Stepwise mutation of a nanobody against a Bacteroidota nucleotidyltransferase family protein

Target sequence: MGINVDTNILSSRDRMILNKINFAGRFEALSRQHPIRPDLDLLMILDFDLTKEILESFGYKIRYFRSERFFQATEKRDGYEFKFNIALEYGQVELIWAVFRDKKLVRPLSRIWMGLYGLLMNVPREQVPLYPFFGDYDELEAVLRESFSLWEDFKREFLAEYPKPM

Starting nanobody (both chains numbered sequentially): QVKLQESGGGLVQPGGSLRLSCASSVPVSDLLAMGWYRQAPGKQRELVAGITYRGDTGYADSVKGRFTISRDDAKNTVFLQMNSLTTEDTAVYYCNALYLYNFRDHLYWGQGTQVTVSS

Folding the sequences together gives this model.
């Protein structure tokens, strides 16, 4: 008998949310528009203060987690807590979001974006778009602007489909 | 883990040529990018040349037209052909590679090979 032990199955509701916001197409566009390039200096030292200023300029309160080396934006809305984690190592913009209900992670929507794409599109790893790269802070700002725009759309559509906690 | 082994360094006269090799323990076609960096005494390590998994190449301005990066997927090796060398090219040359594993990037370095350009 088929035993469901895989918490990585997207429901019809979750697929609808992701399709309404065009998650796959927008992630693909970010990847294509901001590729790895042979002249990117992988030893670039991140200007922490400038990076935090850029992130906060989008209107979010930003925390940095030193041991895990990511920045986090958090928003509580309608009984849910939304988190967006952004790691910036090696010129890469690694994008991860999470949703909590009653301090419990909402699965499988809470996931690293490459993994979420793989679940949604049902493609092998080698066909999953790479995270976008940046070569300067103007490019980083452009990547983050679209990434936060996608996160805002995700939050809106999630809240339209998920019931408010009692 | 990815292991990188450089070879081909040595002593050469100004105007001469050297070819550096960087052998990889994993297929080079699986690496997102490989590059050559160099560090001269008293200076910071700097990017010299890079090549991506698609085969795109890039060079520092100081070496354009003199250096060529290439890769041989069958040999799992990336090369740096260095022509028209000057004393300013004297440095330890390091190969590196960016490897995507389980949706996370990892940066690996070789041990370095000395290039000395001297009369």
């Amino acid at each position: 008998m088929g035993i469901n032990v895989d918490t990585n199955i997207l429901s019809s509701r979750d697929r609808m949310i992701l399709n309404k916001i065009n998650f796959a197409g927008r992630f693909e566009a970010l990847s294509r528009q901001h590729p790895i390039r042979p002249d990117l200096d992988l030893l670039m030292i991140l200007d922490f203060d400038l990076t935090k200023e850029i992130l906060e300029s989008f209107g979010y309160k930003i925390r940095y987690f030193r041991s895990e080396r990511f920045f986090q934006a958090t928003e509580k809305r309608d009984g849910y807590e939304f988190k967006f984690n952004i790691a910036l190592e090696y010129g890469q913009v690694e994008l991860i979001w999470a949703v909590f209900r009653d301090k419990k992670l909402v699965r499988p929507l809470s996931r690293i974006w490459m993994g979420l794409y793989g679940l949604l599109m049902n493609v092998p790893r080698e066909q999953v778009p790479l995270y976008p790269f940046f070569g300067d802070y103007d490019e980083l700002e452009a990547v983050l602007r679209e990434s936060f725009s996608l996160w805002e759309d995700f939050k809106r559509e999630f809240l339209a489909e998920y019931p408010k906690p009692m | 883990q990815v292991k990188l082994q450089e070879s081909g360094g040595g002593l050469v006269q100004p105007g001469g040529s050297l070819r550096l090799s960087c052998a990889s323990s994993v297929p080079v076609s699986d690496l997102l990018a490989m590059g050559w960096y160099r560090q001269a005494p008293g200076k910071q390590r700097e990017l010299v040349a890079g090549i991506t998994y698609r085969g795109d190449t890039g060079y520092a301005d100081s070496v354009k037209g003199r250096f060529t990066i290439s890769r041989d997927d069958a040999k799992n090796t990336v090369f740096l052909q260095m022509n028209s060398l000057t004393t300013e090219d004297t440095a330890v040359y390091y190969c590196n590679a960016l490897y995507l594993y389980n949706f996370r990037d990892h940066l690996y370095w070789g041990q370095g090979t000395q290039v000395t350009v001297s009369s």

All structures and binding effects described here came from computation, not from measurement.

The first step mutated leucine 107 to arginine in the binder's CDR3, where the leucine lay against target Leu42 and Tyr90. With this mutation introduced, predicted affinity fell sharply, and the starting design remained the template. No reliable binding arrangement emerged, but a charged side chain probably suited this hydrophobic patch poorly.

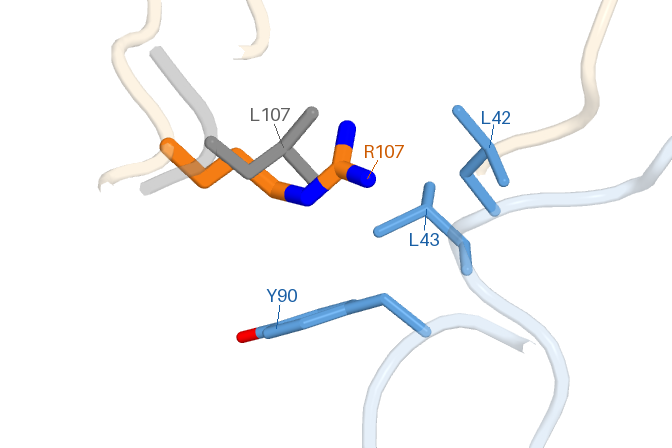
Leucine 107 to arginine near target Leu42, Leu43 and Tyr90, with the old side chain gray, the new one orange and target residues blue. Each close-up shows one of several predicted models, with close polar atoms joined by dashes; a bond that most other predictions lack is treated as absent in the text.

The second step mutated alanine 33 to isoleucine in CDR1, where the alanine only grazed target Ile36. Versus the template, the variant was predicted to be the stronger binder, and it became the new template. Ile33 reached target Ile36 and Pro38, probably filling nonpolar space that a methyl group had left open. Elsewhere, binder Phe103 gained contact with target Ile112, while binder Leu98 lost target Leu42.

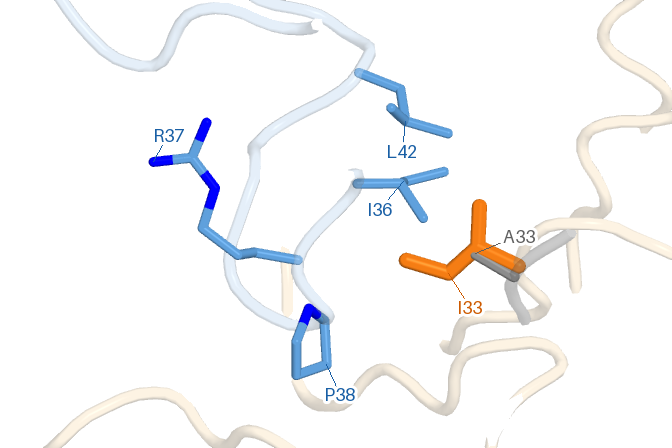
Alanine 33 to isoleucine beside target Ile36, Arg37, Pro38 and Leu42.

The third step changed the same position, isoleucine 33 to asparagine, replacing the side chain that met target Ile36 and Pro38. This variant greatly underperformed the template in modeled binding and was dropped. Asn33 kept Ile36 but lost Pro38. Binder Leu98 regained target Leu42, and binder Leu100 lost target Met114. Since isoleucine surpassed both alanine and this similarly sized amide, the site appeared to favor bulk that was also nonpolar.

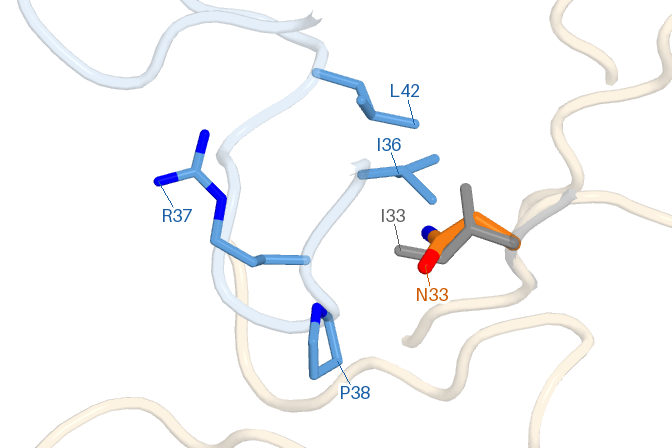
Isoleucine 33 to asparagine beside target Ile36, Arg37, Pro38 and Leu42.

The fourth step mutated glycine 58 to lysine in CDR2, at a position in marginal contact with target Pro38. When this mutation was modeled, the complex was severely destabilized, so Gly58 was kept. The variant could not be placed on the target with any certainty. One possibility was that a long side chain had too little room beside the target loop.

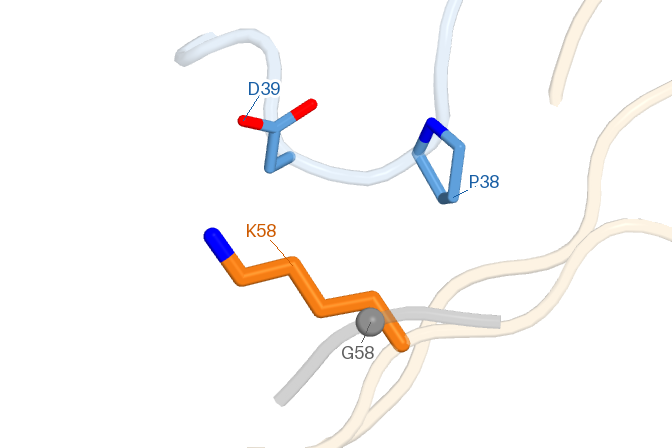
Glycine 58 to lysine near target Pro38 and Asp39.

The fifth step mutated aspartate 105 to asparagine in CDR3. In the template, the aspartate rested against target Gln92. Owing to this mutation, the predicted complex strengthened, and Asn105 was carried forward alongside Ile33. The asparagine kept the contact and also hydrogen bonded to Gln92. A neutral polar group may have been easier to bury than a carboxylate, particularly with the target's acidic Glu94 nearby.

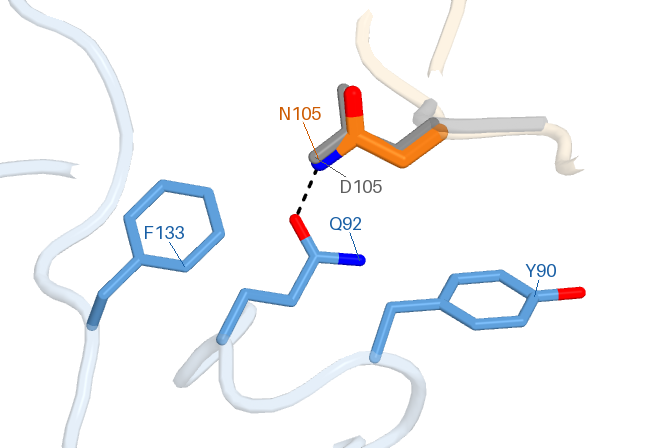
Aspartate 105 to asparagine with target Tyr90, Gln92 and Phe133.

The sixth step mutated phenylalanine 103 to aspartate in CDR3, where the ring lay across target Ile112, Met114, Gly115 and Arg125. Predicted affinity went down, and the mutation was not retained. Asp103 still touched Ile112 and formed a salt bridge with Arg125, but no longer met Met114 or Gly115. Binder Leu100 also lost target Met114, and binder Arg104 no longer nestled against target Glu94. The new ion pair apparently could not replace the broad nonpolar cover of a ring.

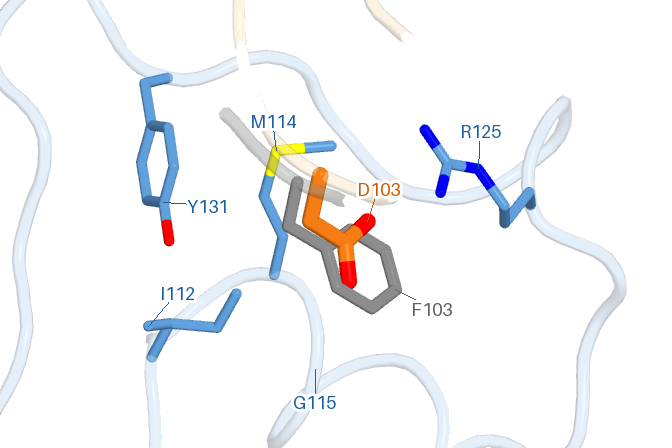
Phenylalanine 103 to aspartate with target Ile112, Met114, Gly115, Arg125 and Tyr131.

The seventh step mutated phenylalanine 103 to tryptophan, at the same patch of target Ile112, Met114, Gly115 and Arg125. With tryptophan in place, predicted affinity held steady, and the template kept Phe103. The larger ring preserved these contacts and extended to target Val128. Phenylalanine probably already covered the useful part of this surface.

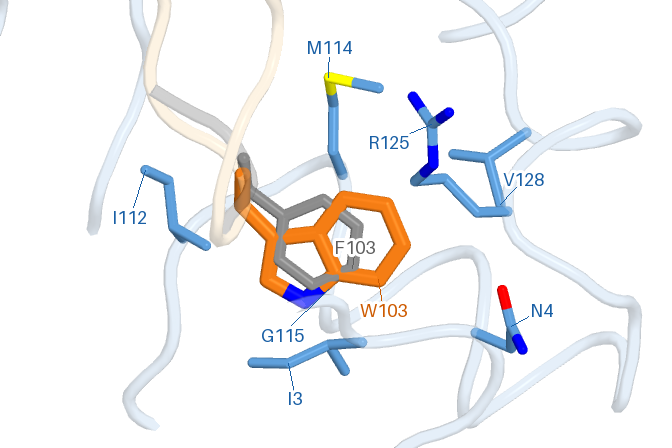
Phenylalanine 103 to tryptophan with target Ile112, Met114, Gly115, Arg125 and Val128 among the residues drawn.

The eighth step mutated tyrosine 99 to isoleucine, at a CDR3 position with no persistent contact to the target. Versus the template, the variant was predicted to be an equally good binder, and it was not adopted. Ile99 likewise stayed clear of the target, which probably explained why exchanging a ring for a branched chain mattered so little.

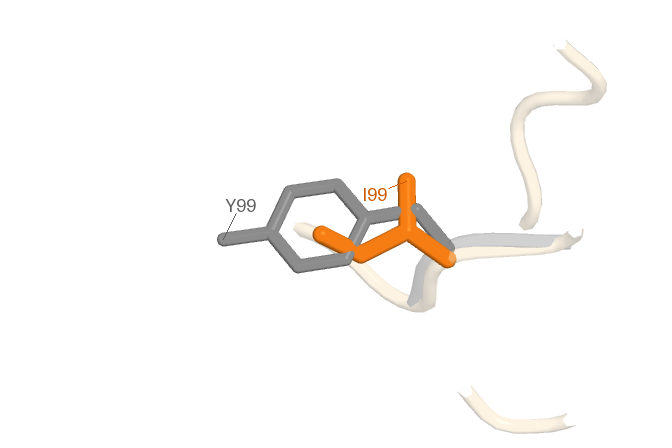
Tyrosine 99 to isoleucine, with no target residue close enough to be drawn.

The ninth step mutated leucine 98 to valine in CDR3, where the leucine sat against target Tyr90 and Phe133. This variant fell far short of the template in predicted binding and was discarded. Val98 lost both aromatic partners and only brushed target Leu42, while binder Leu107 lost its own contact with Leu42. Valine is also hydrophobic but is one carbon shorter, so reach seemed to be what this position required.

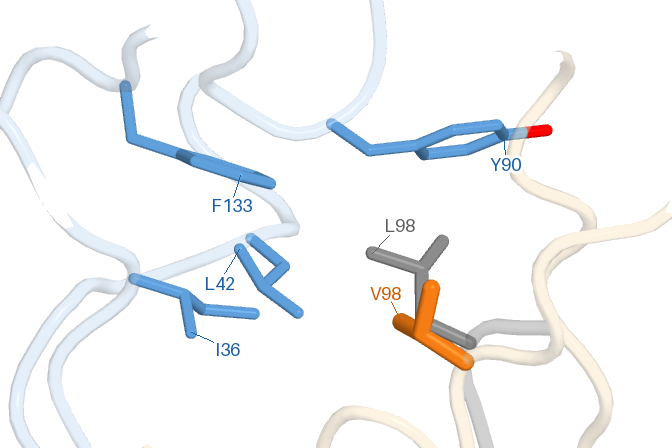
Leucine 98 to valine with target Ile36, Leu42, Tyr90 and Phe133.

The tenth step mutated arginine 104 to glutamate in CDR3. The arginine lay against target Glu94 and formed a salt bridge with it. When the charge reversal was modeled, the complex was strongly destabilized, and Arg104 was kept. No dependable structure of the complex was obtained. The likely cause was that an attractive ion pair had given way to repulsion between carboxylates.

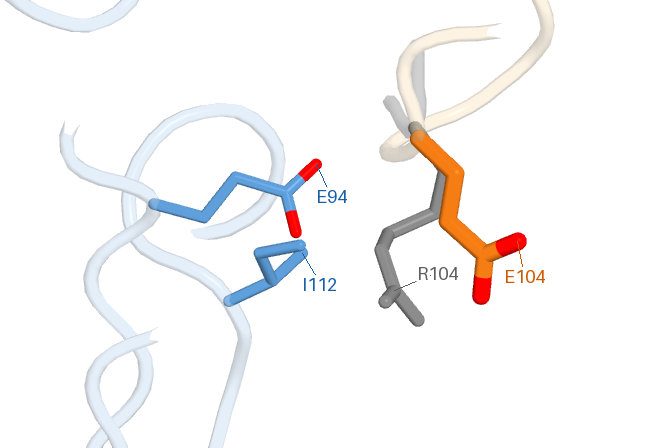
Arginine 104 to glutamate near target Glu94 and Ile112, with the variant laid onto the earlier design's pose.

The eleventh step mutated threonine 57 to methionine in CDR2, where the threonine just skimmed target Pro38. The predicted complex stayed about as stable as before, and the template was unchanged. Met57 made the same faint contact, suggesting that its extra length lay away from the interface.

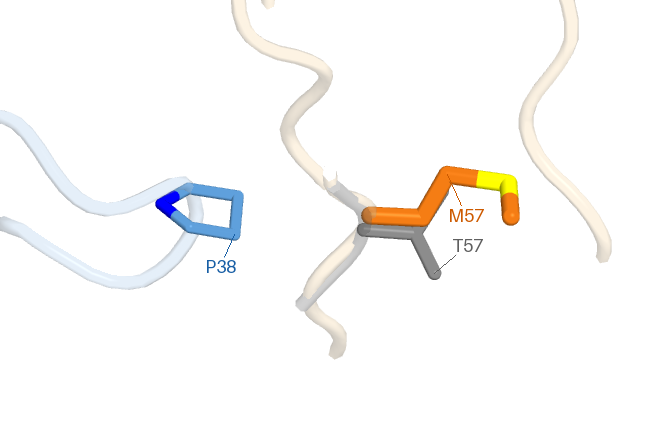
Threonine 57 to methionine near target Pro38.

The twelfth step mutated leucine 32 to valine in CDR1, where the leucine contacted target Leu130. Predicted affinity went up, and Val32 joined Ile33 and Asn105 in the template. The valine kept Leu130 and added target Ile36. Binder Thr52 also gained Ile36, although binder Leu107 lost target Leu42. The compact, branched side chain may have let CDR1 and CDR2 settle more closely around Ile36.

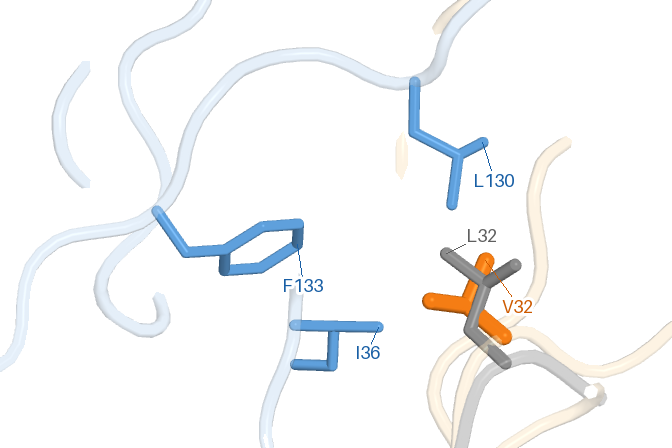
Leucine 32 to valine with target Ile36, Leu130 and Phe133.

The thirteenth step mutated glycine 58 to methionine, returning to the CDR2 position at the edge of target Pro38. With methionine introduced, predicted affinity dropped steeply, and the glycine stayed. Met58 pressed against target Pro38 and Asp39, but binder Leu98 lost target Phe133. Because lysine had also fared badly, the likelier problem was bulk or the loss of glycine's backbone freedom, not charge.

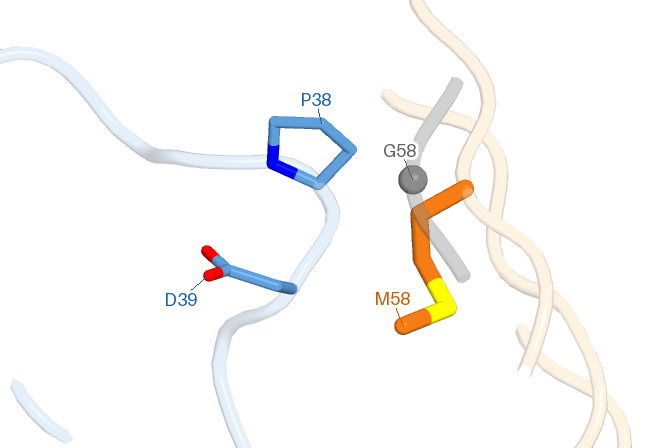
Glycine 58 to methionine beside target Pro38 and Asp39.

The fourteenth step mutated phenylalanine 103 to tyrosine, again at the ring covering target Ile112, Met114, Gly115 and Arg125. Versus the template, the variant was expected to bind equally well, and Phe103 was retained. Tyr103 met the same residues, and its hydroxyl found no new partner. Together with the tryptophan and aspartate variants, this suggested that the patch favored an aromatic ring without much preference among them.

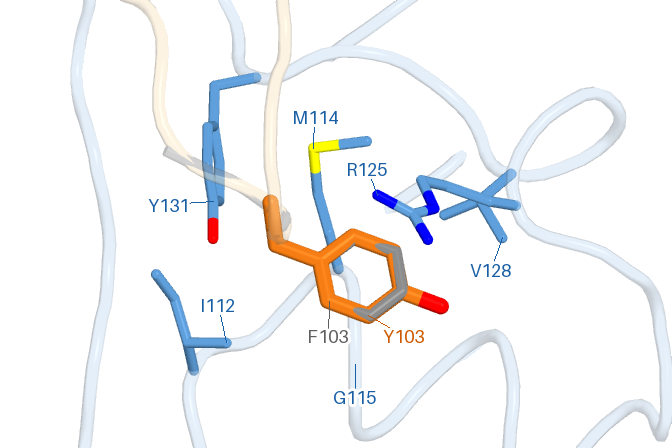
Phenylalanine 103 to tyrosine with target Ile112, Met114, Gly115, Arg125, Val128 and Tyr131.

The fifteenth step repeated leucine 107 to arginine in the current template, where the leucine touched only target Tyr90. The variant again greatly underperformed the template in modeled binding and was set aside. Arg107 kept Tyr90 and hydrogen bonded to the backbone of target Leu42, but the binder's framework residue Tyr37 lost its hydrogen bond to target Asp41. The new bond probably could not repay that loss and the cost of placing a charge among nonpolar residues.

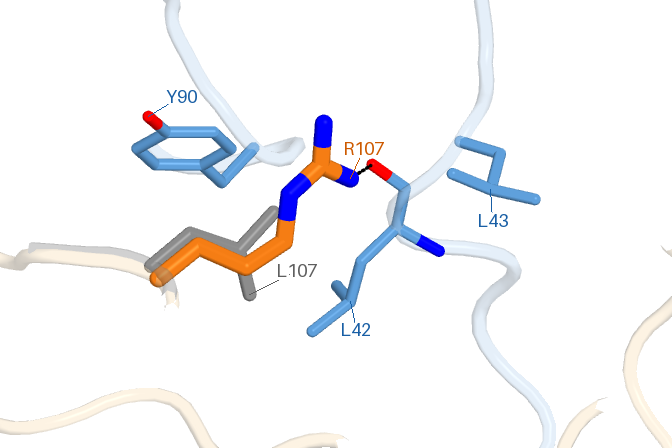
Leucine 107 to arginine with target Leu42, Leu43 and Tyr90.

The sixteenth step mutated asparagine 105 to threonine, replacing the CDR3 amide that touched and hydrogen bonded to target Gln92. When this mutation was modeled, the stability of the complex was essentially unaffected, and Asn105 remained. Thr105 reproduced both interactions, consistent with a site that accepted either small, uncharged polar side chain in preference to aspartate.

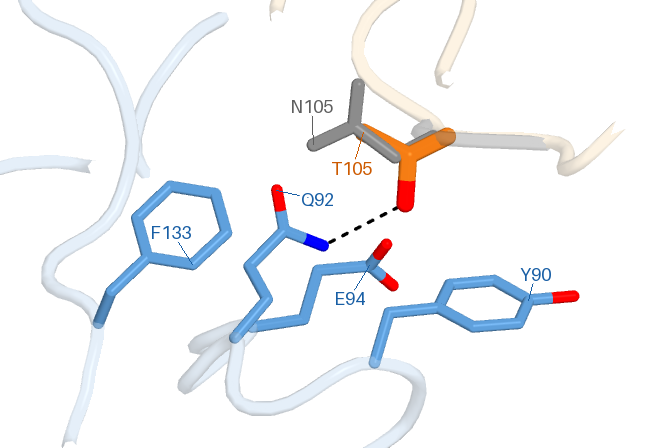
Asparagine 105 to threonine with target Tyr90, Gln92, Glu94 and Phe133.

The seventeenth step mutated tyrosine 53 to histidine in CDR2, where the tyrosine leaned on target Ile36 and Leu130. The predicted complex held together about as well as before, and the mutation was not carried forward. His53 touched both residues only lightly, while binder framework residue Leu47 gained contact with target Asp41. Either these changes offset each other or the tyrosine had contributed little, and the contacts did not reveal which.

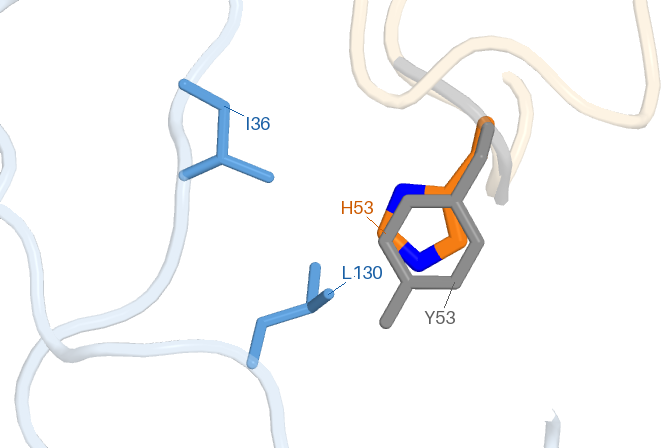
Tyrosine 53 to histidine with target Ile36 and Leu130.

The eighteenth step mutated aspartate 56 to phenylalanine in CDR2, where the aspartate contacted target Pro38. Predicted affinity went far down, and Asp56 was kept. Phe56 met target Ile36, Arg37 and Pro38, but the nanobody sat in a different orientation. The ring may not have fitted the original arrangement, although the contacts alone did not explain the loss.

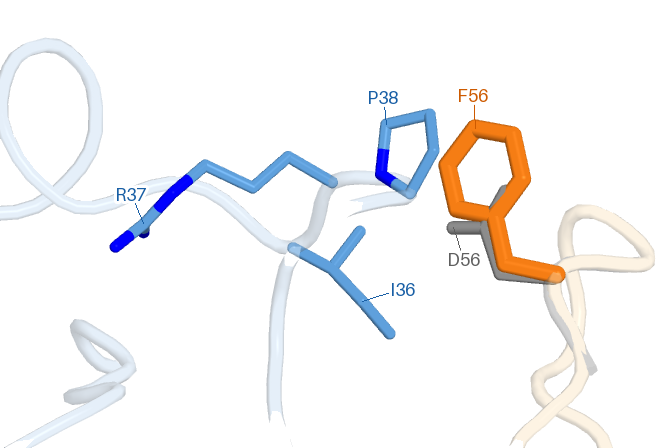
Aspartate 56 to phenylalanine with target Ile36, Arg37 and Pro38, with the old binder laid onto the new pose.

The best design overall combined leucine 32 to valine, alanine 33 to isoleucine and aspartate 105 to asparagine. It was predicted to bind far better than the starting nanobody, and its interface was modeled with confidence.

Final sequence: QVKLQESGGGLVQPGGSLRLSCASSVPVSDLVIMGWYRQAPGKQRELVAGITYRGDTGYADSVKGRFTISRDDAKNTVFLQMNSLTTEDTAVYYCNALYLYNFRNHLYWGQGTQVTVSS

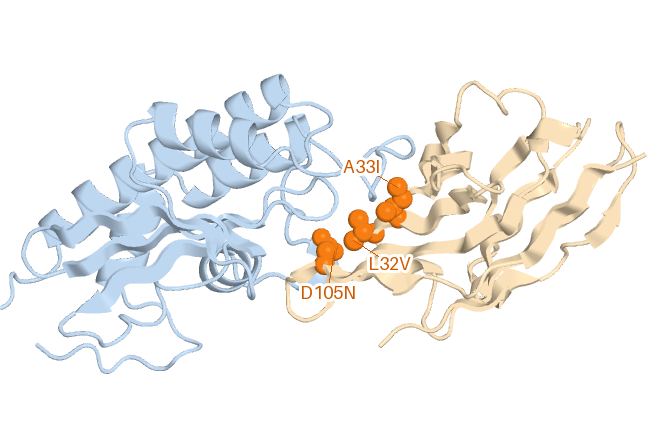
The whole final complex, with the target pale blue, the binder pale orange and the side chains that differ from the start as orange spheres.

Overall, the predictions favored closely fitted nonpolar side chains supported by well-matched polar ones. Around target Ile36, Pro38 and Leu130, they favored a compact valine at binder position 32 and isoleucine at 33. In CDR3, they favored the reach of Leu98 toward target Tyr90 and Phe133, nonpolar Leu107 beside Tyr90, and an aromatic ring at 103 over target Ile112, Met114, Gly115 and Arg125. Target Glu94 was best served by the positive charge of binder Arg104, and target Gln92 by a neutral hydrogen-bonding asparagine or threonine at 105. Binder Leu100 and Thr52, along with framework residues Tyr37, Arg45, Leu47 and Trp109 along the target loop from Asp39 to Leu43, also took part in the interface but were not varied. Positions 53, 57 and 99 tolerated the substitutions tried.

The predictions disfavored a polar side chain at binder position 33, a shorter one at 98, acids at 103, 104 and 105, arginine at 107, long side chains in place of Gly58 and a bulky ring at 56. A new salt bridge, hydrogen bond or nonpolar contact did not by itself improve predicted binding, and several came at the expense of interactions already in place.